Engineer: The target is an anti-sigma factor antagonist from Micromonosporaceae.

Target sequence: MSRLVPDQEPLVVEVADSVVTVRGDLDFPCAEALRVALTSALDRDPATLTVDVERLTFIDSTGLAVLVYAWQRGQEAGVPVVLRSVPRFLTSILDITGVGELMARPAGATTAASA

Starting minibinder: SELEEIYREIVRRLVARYSKEEKREMVRRAIEEYGKNDPELVREIEEALEREDYEEVERLVSILRRRAPYSPKGKNFGNLAKSEYERARQ

Here is the predicted structure of the unmutated complex.
């Protein structure tokens, strides 16, 4: 049976170089683990930080906020933060919330851009 | 914090897409599906909803959902947004 049958999948976060892969449900009870992983990956100053969301099955406003937060930290550090393999359900959520448009903005969209 | 401000803005945008009655129905259904064994958390959710503290409602419902036994079905903001998007494409 597919992992989509249960409503609540635990979040699994895997880090390999500059790619952070997430699987399962990204929501309030578990989003902190992702925030820590993304922040730690950014602290290593990669050329780009990629968040692979191919196997993400659920997201709430806390999960979205963590993605935007990591993007902002990346902008301040000169590190692009990009989503990869966005599933269809997430595309619609990113469109509705404006998060997709925000994260596509070039560096310097905020006044806090580092240089 | 910056994360909290981002969260508030996202919740504000989502809340603006639903009527007050729709939001209450979404929460009622979540309580029916997930709240059988946690009456104290259900009370907290209902109190937050009465205050229209949707930021807290969403966080508490996420906790309730994870504490519940496996449920074959349920609604959440993500599922509703997905349905709305799919409907618009037809």

Analyst: All structures and binding outcomes here are predicted from models of the complex, not measured.

Engineer: The first design changes binder Val11 to Ala in helix 1 and Lys73 to His in a loop. Val11 only grazes target Ser61, and Lys73 has no stable contact. What happens?

Analyst: It ranks worse than the start, which remains the parent sequence. The model cannot place this binder reliably, and the sparse original contacts don't reveal which mutation is responsible.

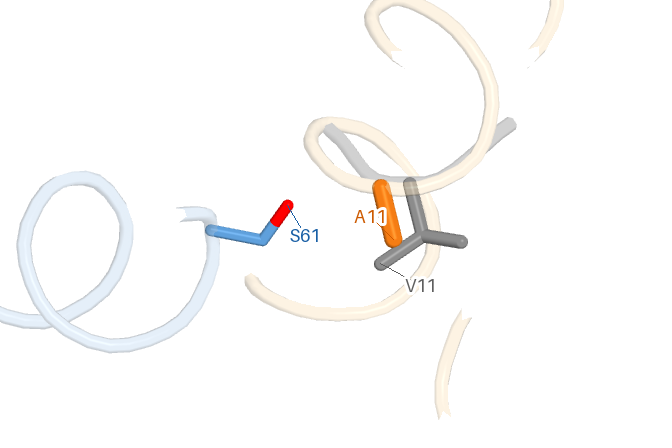
Binder Val11 to Ala is shown near target Ser61, with the old side chain gray, the new one orange and the target blue. Throughout, dashed lines are the polar contacts of just the one model drawn; a bond that most other predictions lack is treated as absent in the text.

Engineer: Binder Arg17, in helix 1, rests against target Ile96. What about Arg17 to Phe?

Analyst: Predicted binding is far weaker, with no dependable binding geometry. Although Ile96 is hydrophobic, a rigid ring may fit poorly where a flexible chain lay.

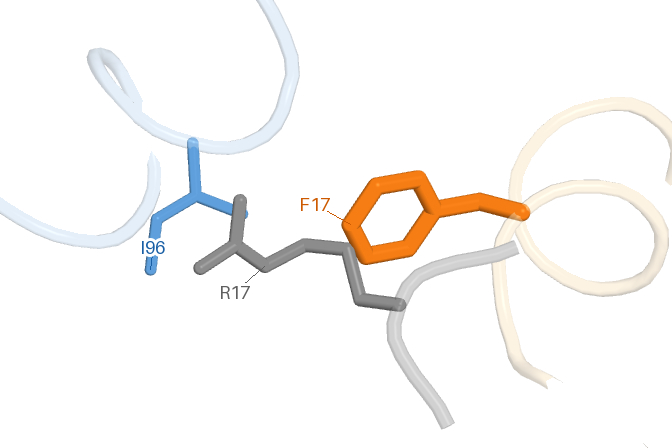
Binder Arg17 to Phe is overlaid on the earlier pose beside target Ile96.

Engineer: Binder loop residue Ser71 brushes target Asp7 and Gln8. How does Ser71 to Arg fare?

Analyst: It outperforms the start in silico and becomes the parent sequence. The binder shifts, and Arg71 forms salt bridges with target Glu9 and Asp25, while binder Arg65 leaves target Gln8. The long, positive side chain probably reaches acidic groups that serine cannot.

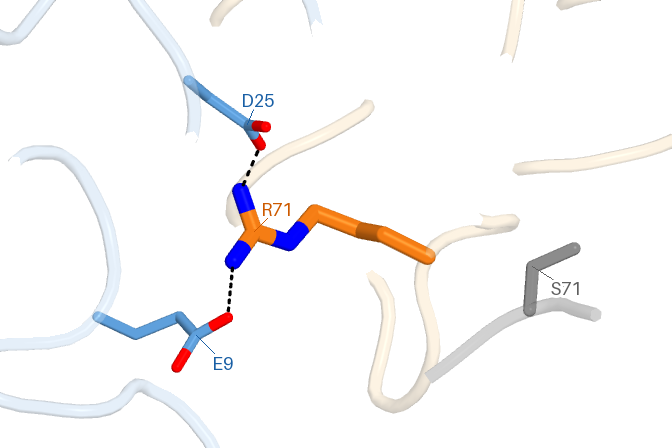
Binder Ser71 to Arg is shown in the new pose with target Glu9 and Asp25.

Engineer: In helix 1, binder Ile10 nestles among target Ser61, Leu64, Ala65 and Val99. What does Ile10 to Ser do?

Analyst: It is predicted to weaken binding greatly, and no credible complex emerges. A small polar side chain likely leaves this mostly hydrophobic patch unfilled.

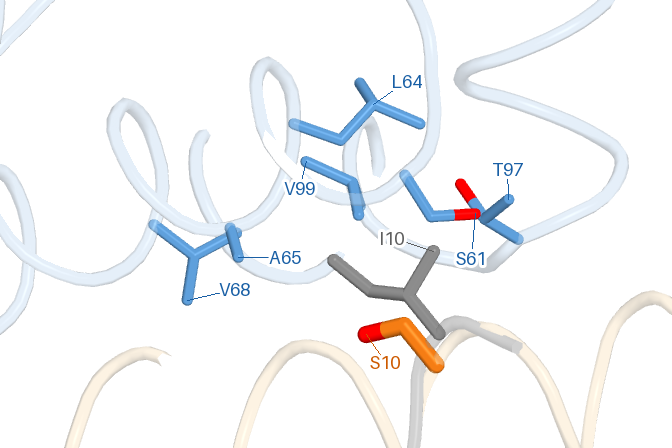
Binder Ile10 to Ser is overlaid on the earlier pose near target Ser61, Leu64, Ala65 and Val99.

Engineer: A helical turn away, binder Ile6 contacts target Ala65, Val68, Tyr69 and Gln72. And Ile6 to Ala?

Analyst: That ranks worse, so Ile6 stays. Alanine still meets target Ala65 and Val68 but no longer reaches Tyr69 or Gln72. Binder Arg17 gains a hydrogen bond to the backbone of target Ile96, apparently too little to offset the lost packing.

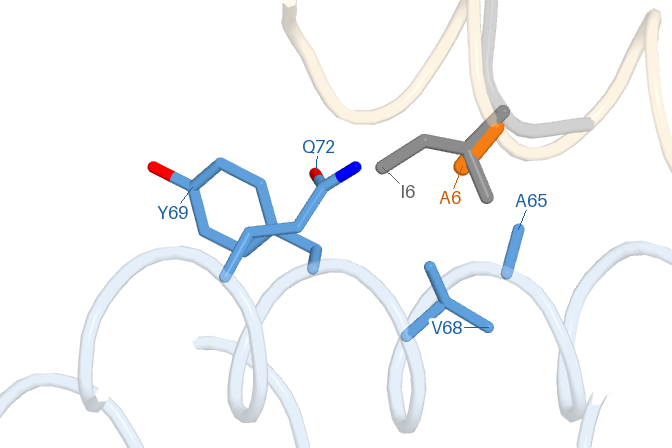
Binder Ile6 to Ala is shown with target Ala65, Val68, Tyr69 and Gln72.

Engineer: Binder Arg66, in helix 4, forms a salt bridge with target Asp27, hydrogen-bonds to the Asp25 backbone and lies against Pro29 and Cys30. What follows from Arg66 to Leu?

Analyst: The design is predicted to bind far more weakly, and its placement is uncertain. Leucine offers neither charge nor side-chain hydrogen bonds, which this acidic target loop seems to need.

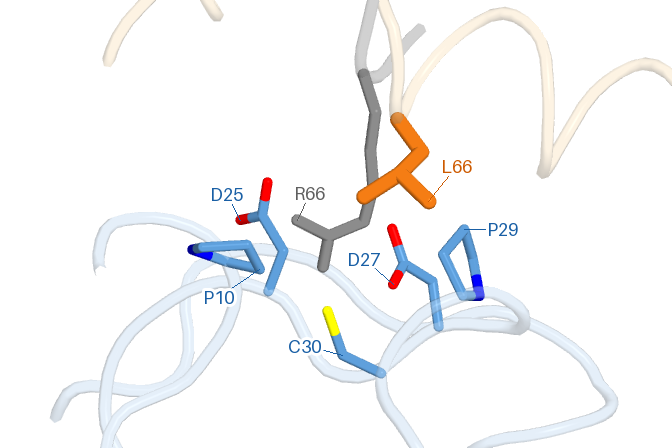
Binder Arg66 to Leu is overlaid on the earlier pose near target Asp25, Asp27, Pro29 and Cys30.

Engineer: On the same helix, binder Ser62 hydrogen-bonds to target Asp60. How about Ser62 to Phe?

Analyst: It underperforms by a wide margin in silico, without a reliable docked arrangement. Phenylalanine removes the hydroxyl and probably crowds the aspartate with a nonpolar ring.

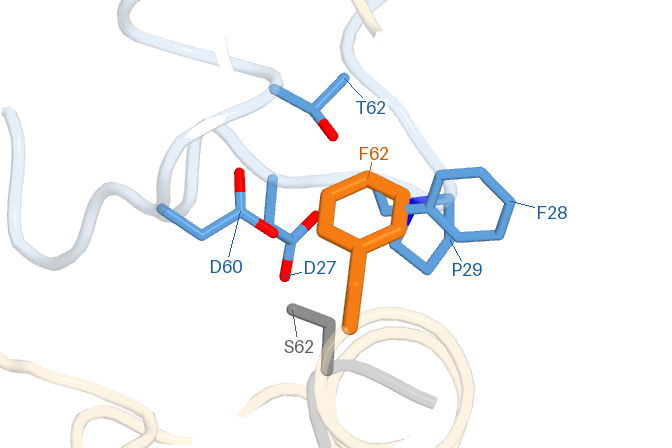
Binder Ser62 to Phe is overlaid on the earlier pose near target Phe28, Asp60 and Thr62.

Engineer: Another design pairs Ile63 to Leu with Arg65 to Trp in binder helix 4. Ile63 touches target Phe28, while Arg65 forms salt bridges with target Asp25 and Asp27 and leans on Phe58. The result?

Analyst: It ranks far worse, and the model finds no convincing placement. Losing the positive charge is a plausible cause, but altered packing against target Phe28 could also matter, and the mutations aren't separated.

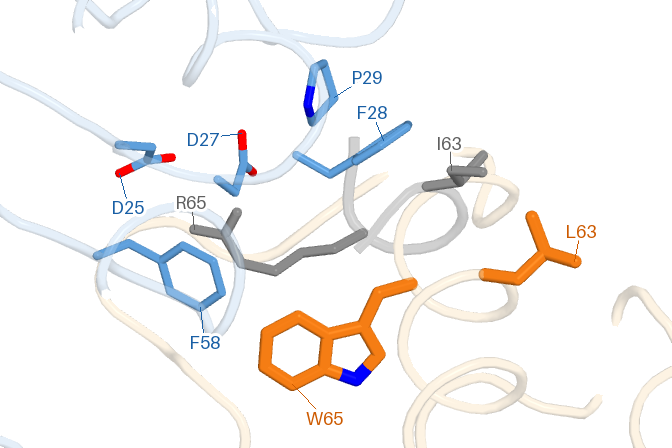
Binder Arg65 to Trp and Ile63 to Leu are shown with target Asp25, Asp27, Phe28 and Phe58.

Engineer: Binder loop residue Arg71 now pairs with target Glu9 and Asp25. What happens with Arg71 to Pro?

Analyst: Predicted binding is much weaker, so Arg71 stays. Proline makes no lasting target contact. Elsewhere, binder Arg13 stops packing against target Thr97, and binder Glu58 and Ser62 lose contacts with target Asp60. The missing salt bridges likely matter, and proline may also distort the loop.

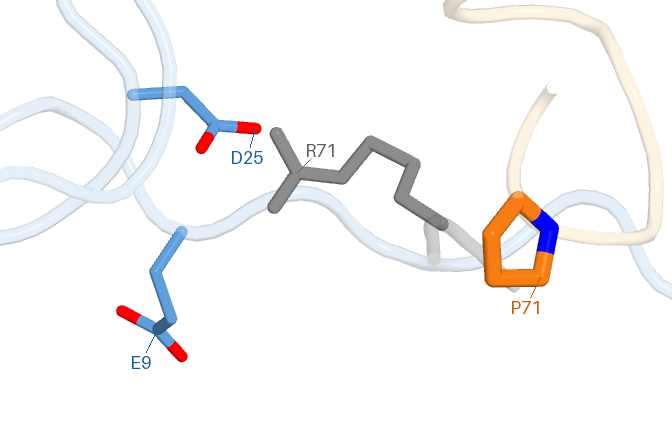
Binder Arg71 to Pro is shown with target Glu9 and Asp25.

Engineer: Binder loop residue Phe77 sits against target Ile59, Asp60, Ser61, Leu64 and Ile93. What about Phe77 to Tyr?

Analyst: That is predicted to weaken binding sharply, leaving no trustworthy pose. Tyrosine adds only a hydroxyl, but this snug, partly hydrophobic site may lack room or a partner for a polar group.

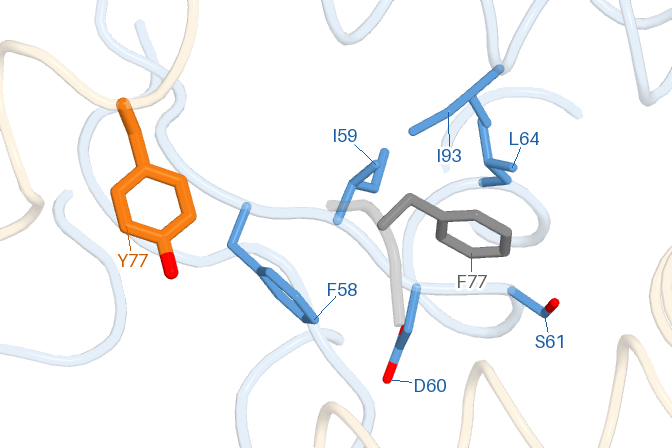
Binder Phe77 to Tyr is overlaid on the earlier pose near target Ile59, Asp60, Leu64 and Ile93.

Engineer: Back at binder Arg66, which engages target Asp25, Asp27, Pro29 and Cys30, how does Arg66 to Asp do?

Analyst: It ranks far worse. The binder moves, and Asp66 keeps only target Pro29. Binder Arg71 gains a salt bridge with target Asp27, but binder Glu58 loses packing with target Asp60 and Ser61, and binder Ser62 loses its hydrogen bond. Charge repulsion may contribute, though the leucine result suggests that losing arginine is costly in itself.

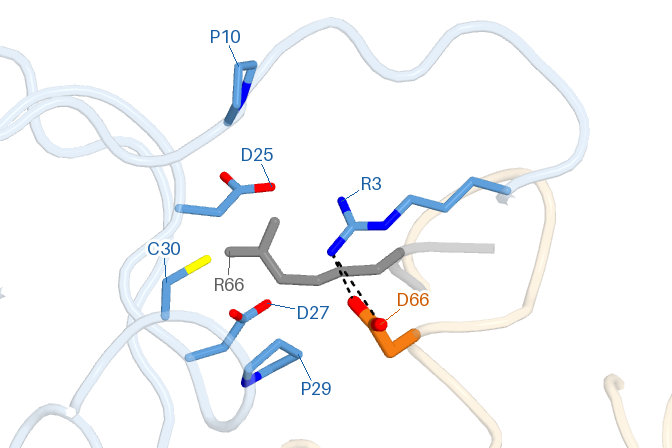
Binder Arg66 to Asp is shown with target Asp25, Asp27, Pro29 and Cys30.

Engineer: Consider Lys23 to Arg in binder helix 2 together with Gly74 to Ala in the loop. Lys23 has no persistent target contact, and Gly74 just skims target Thr57. What is the outcome?

Analyst: This design is predicted to bind more tightly, so both mutations join Arg71 in the parent sequence. Neither new residue holds a target contact. Binder Asn76 gains packing with target Phe89, while binder Arg13 and Glu58 lose packing with target Thr97 and Asp60, respectively. Alanine might steady the loop, but the contacts don't clearly explain the gain, and neither mutation can be credited alone.

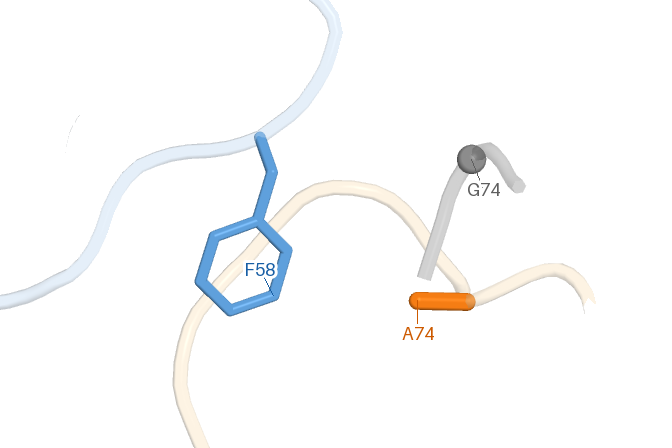
Binder Gly74 to Ala is shown in the new pose with target Phe58.

Engineer: Binder Glu58, in helix 4, hydrogen-bonds to target Ser61. Binder loop residue Asn76 bonds to the backbone of target Thr57 and Ile59 and touches Phe89. What about Glu58 to Asn with Asn76 to Leu?

Analyst: Predicted binding is about the same, and the parent sequence is kept. In a shifted pose, Asn58 only brushes target Ser61, Leu76 has no stable partner, and binder Glu84 leaves target Ile96. The contacts don't explain why these losses cost so little.

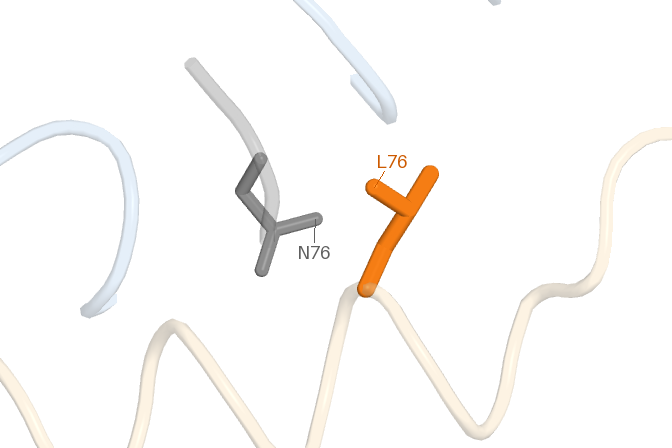
Binder Asn76 to Leu is shown in the new pose, with no target residue near enough to draw.

Engineer: Binder loop residue Lys75 makes no consistent contact with the target. What does Lys75 to Tyr do?

Analyst: It underperforms the parent sequence in silico. Tyrosine finds no steady partner either, and binder Asn76 loses its packing with target Phe89. An indirect effect on loop shape is possible.

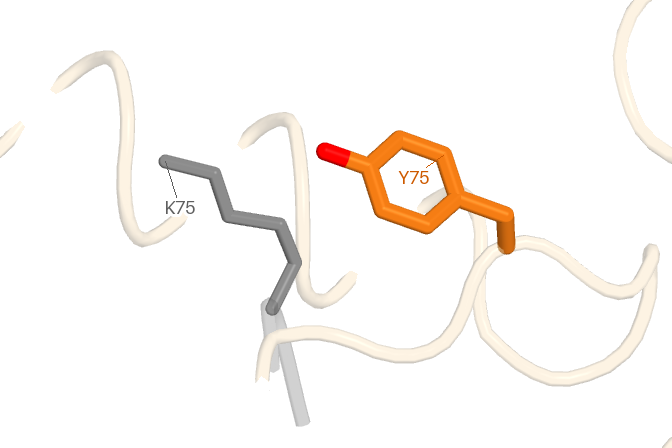
Binder Lys75 to Tyr is shown in the new pose, with no target residue within drawing range.

Engineer: In this parent sequence, binder Ile6 lies against target Ala65, Val68 and Tyr69. How does Ile6 to Arg fare?

Analyst: Predicted binding is far weaker, and the model settles on no reliable complex. Arginine has ample length, but its charge probably suits this nonpolar helix face poorly.

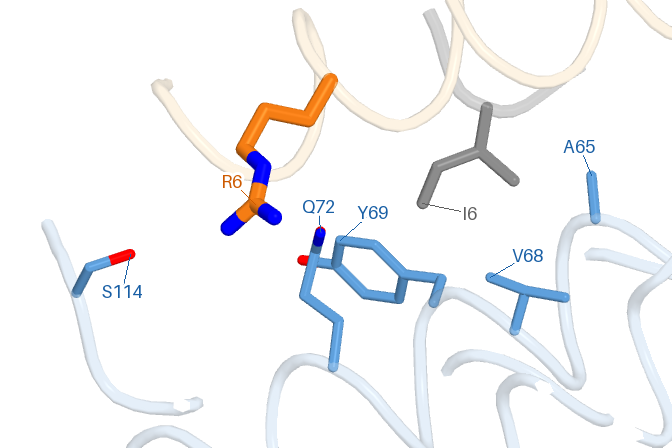
Binder Ile6 to Arg is overlaid on the earlier pose near target Ala65, Val68, Tyr69 and Gln72.

Engineer: What if binder Ile6 to Ala is combined with Arg71 to Ser? Ile6 has those same partners, while Arg71 now touches target Gln8 and forms a salt bridge with Asp25.

Analyst: The pair ranks far worse. Ala6 retains target Ala65 and Val68 but loses Tyr69, and Ser71 holds no contact. Binder Asn76 and Glu84 also part from target Phe89 and Ile96, respectively. Lost packing and lost charge pairing could both contribute.

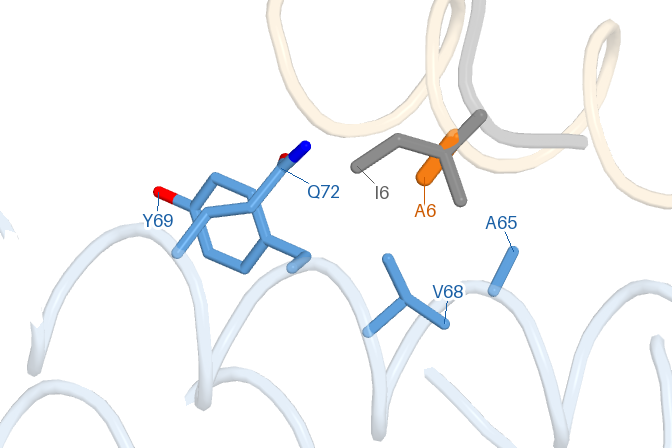
Binder Ile6 to Ala is shown beside target Ala65, Val68, Tyr69 and Gln72.

Engineer: And binder Ile6 to Ala alone in this parent sequence, where Ile6 meets target Ala65, Val68 and Tyr69?

Analyst: It is predicted to bind much more weakly, even with Arg71 present. The binder shifts and Ala6 loses steady contact, while binder Ile63, Asn76 and Glu84 come away from target Phe28, Phe89 and Ile96, respectively. The penalty is larger than in the earlier parent sequence, and it suggests that isoleucine's bulk helps seat the whole binder.

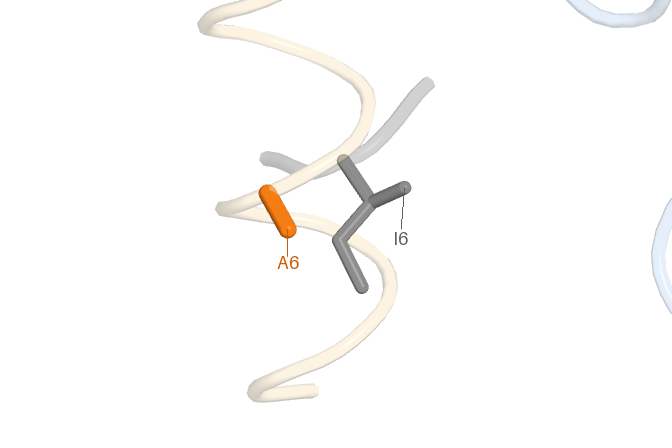
Binder Ile6 to Ala is shown in the new pose, with no target residue close enough to draw.

Engineer: Binder loop residue Phe77 now contacts target Ile59 and Ile93. What comes of Phe77 to Arg?

Analyst: It ranks worse. Arg77 only skims target Thr57 and Phe58, and binder Asn76 loses target Phe89. Together with the tyrosine result, this suggests that the site prefers a wholly nonpolar side chain.

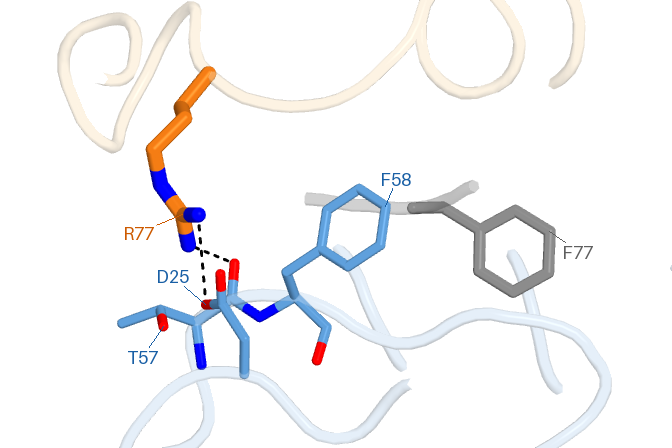
Binder Phe77 to Arg is shown in the new pose with target Asp25, Thr57 and Phe58.

Engineer: Which design is best overall?

Analyst: The one carrying Lys23 to Arg, Ser71 to Arg and Gly74 to Ala. It ranks far better than the start, and its interface is predicted with confidence.

Final sequence: SELEEIYREIVRRLVARYSKEERREMVRRAIEEYGKNDPELVREIEEALEREDYEEVERLVSILRRRAPYRPKAKNFGNLAKSEYERARQ

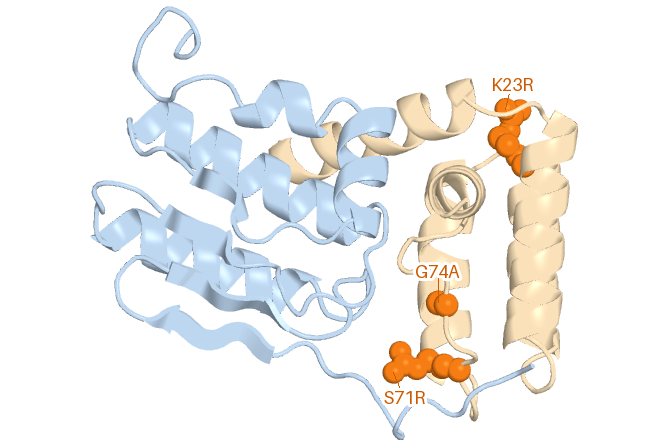
The whole final complex shows the target in pale blue and the binder in pale orange, with side chains that differ from the start as orange spheres.

Engineer: What does this target want from a binder?

Analyst: The predictions favor hydrophobic packing on the target's helices alongside positive charge at its acidic loops. Binder Ile6 and Ile10 cover the target helix from Leu64 to Tyr69, and binder Phe77 meets target Ile59 and Ile93. These positions appear to need substantial nonpolar side chains.

Arginine is favored at binder positions 66 and 71, facing target Asp27 and Asp25. Binder Arg65 and Ile63 are reasonable to keep, though they are only changed together. At binder position 62, a small hydrogen-bonding serine suits target Asp60. Binder Arg23 and Ala74 are favored as a pair without steady target contacts, while positions 58 and 76 tolerate the one joint change tried.

The predictions argue against shrinking binder Ile6 or Ile10, adding polarity at positions 6, 10 or 77, removing the arginines at 66 or 71, and introducing aromatic rings at 17, 62 or 75.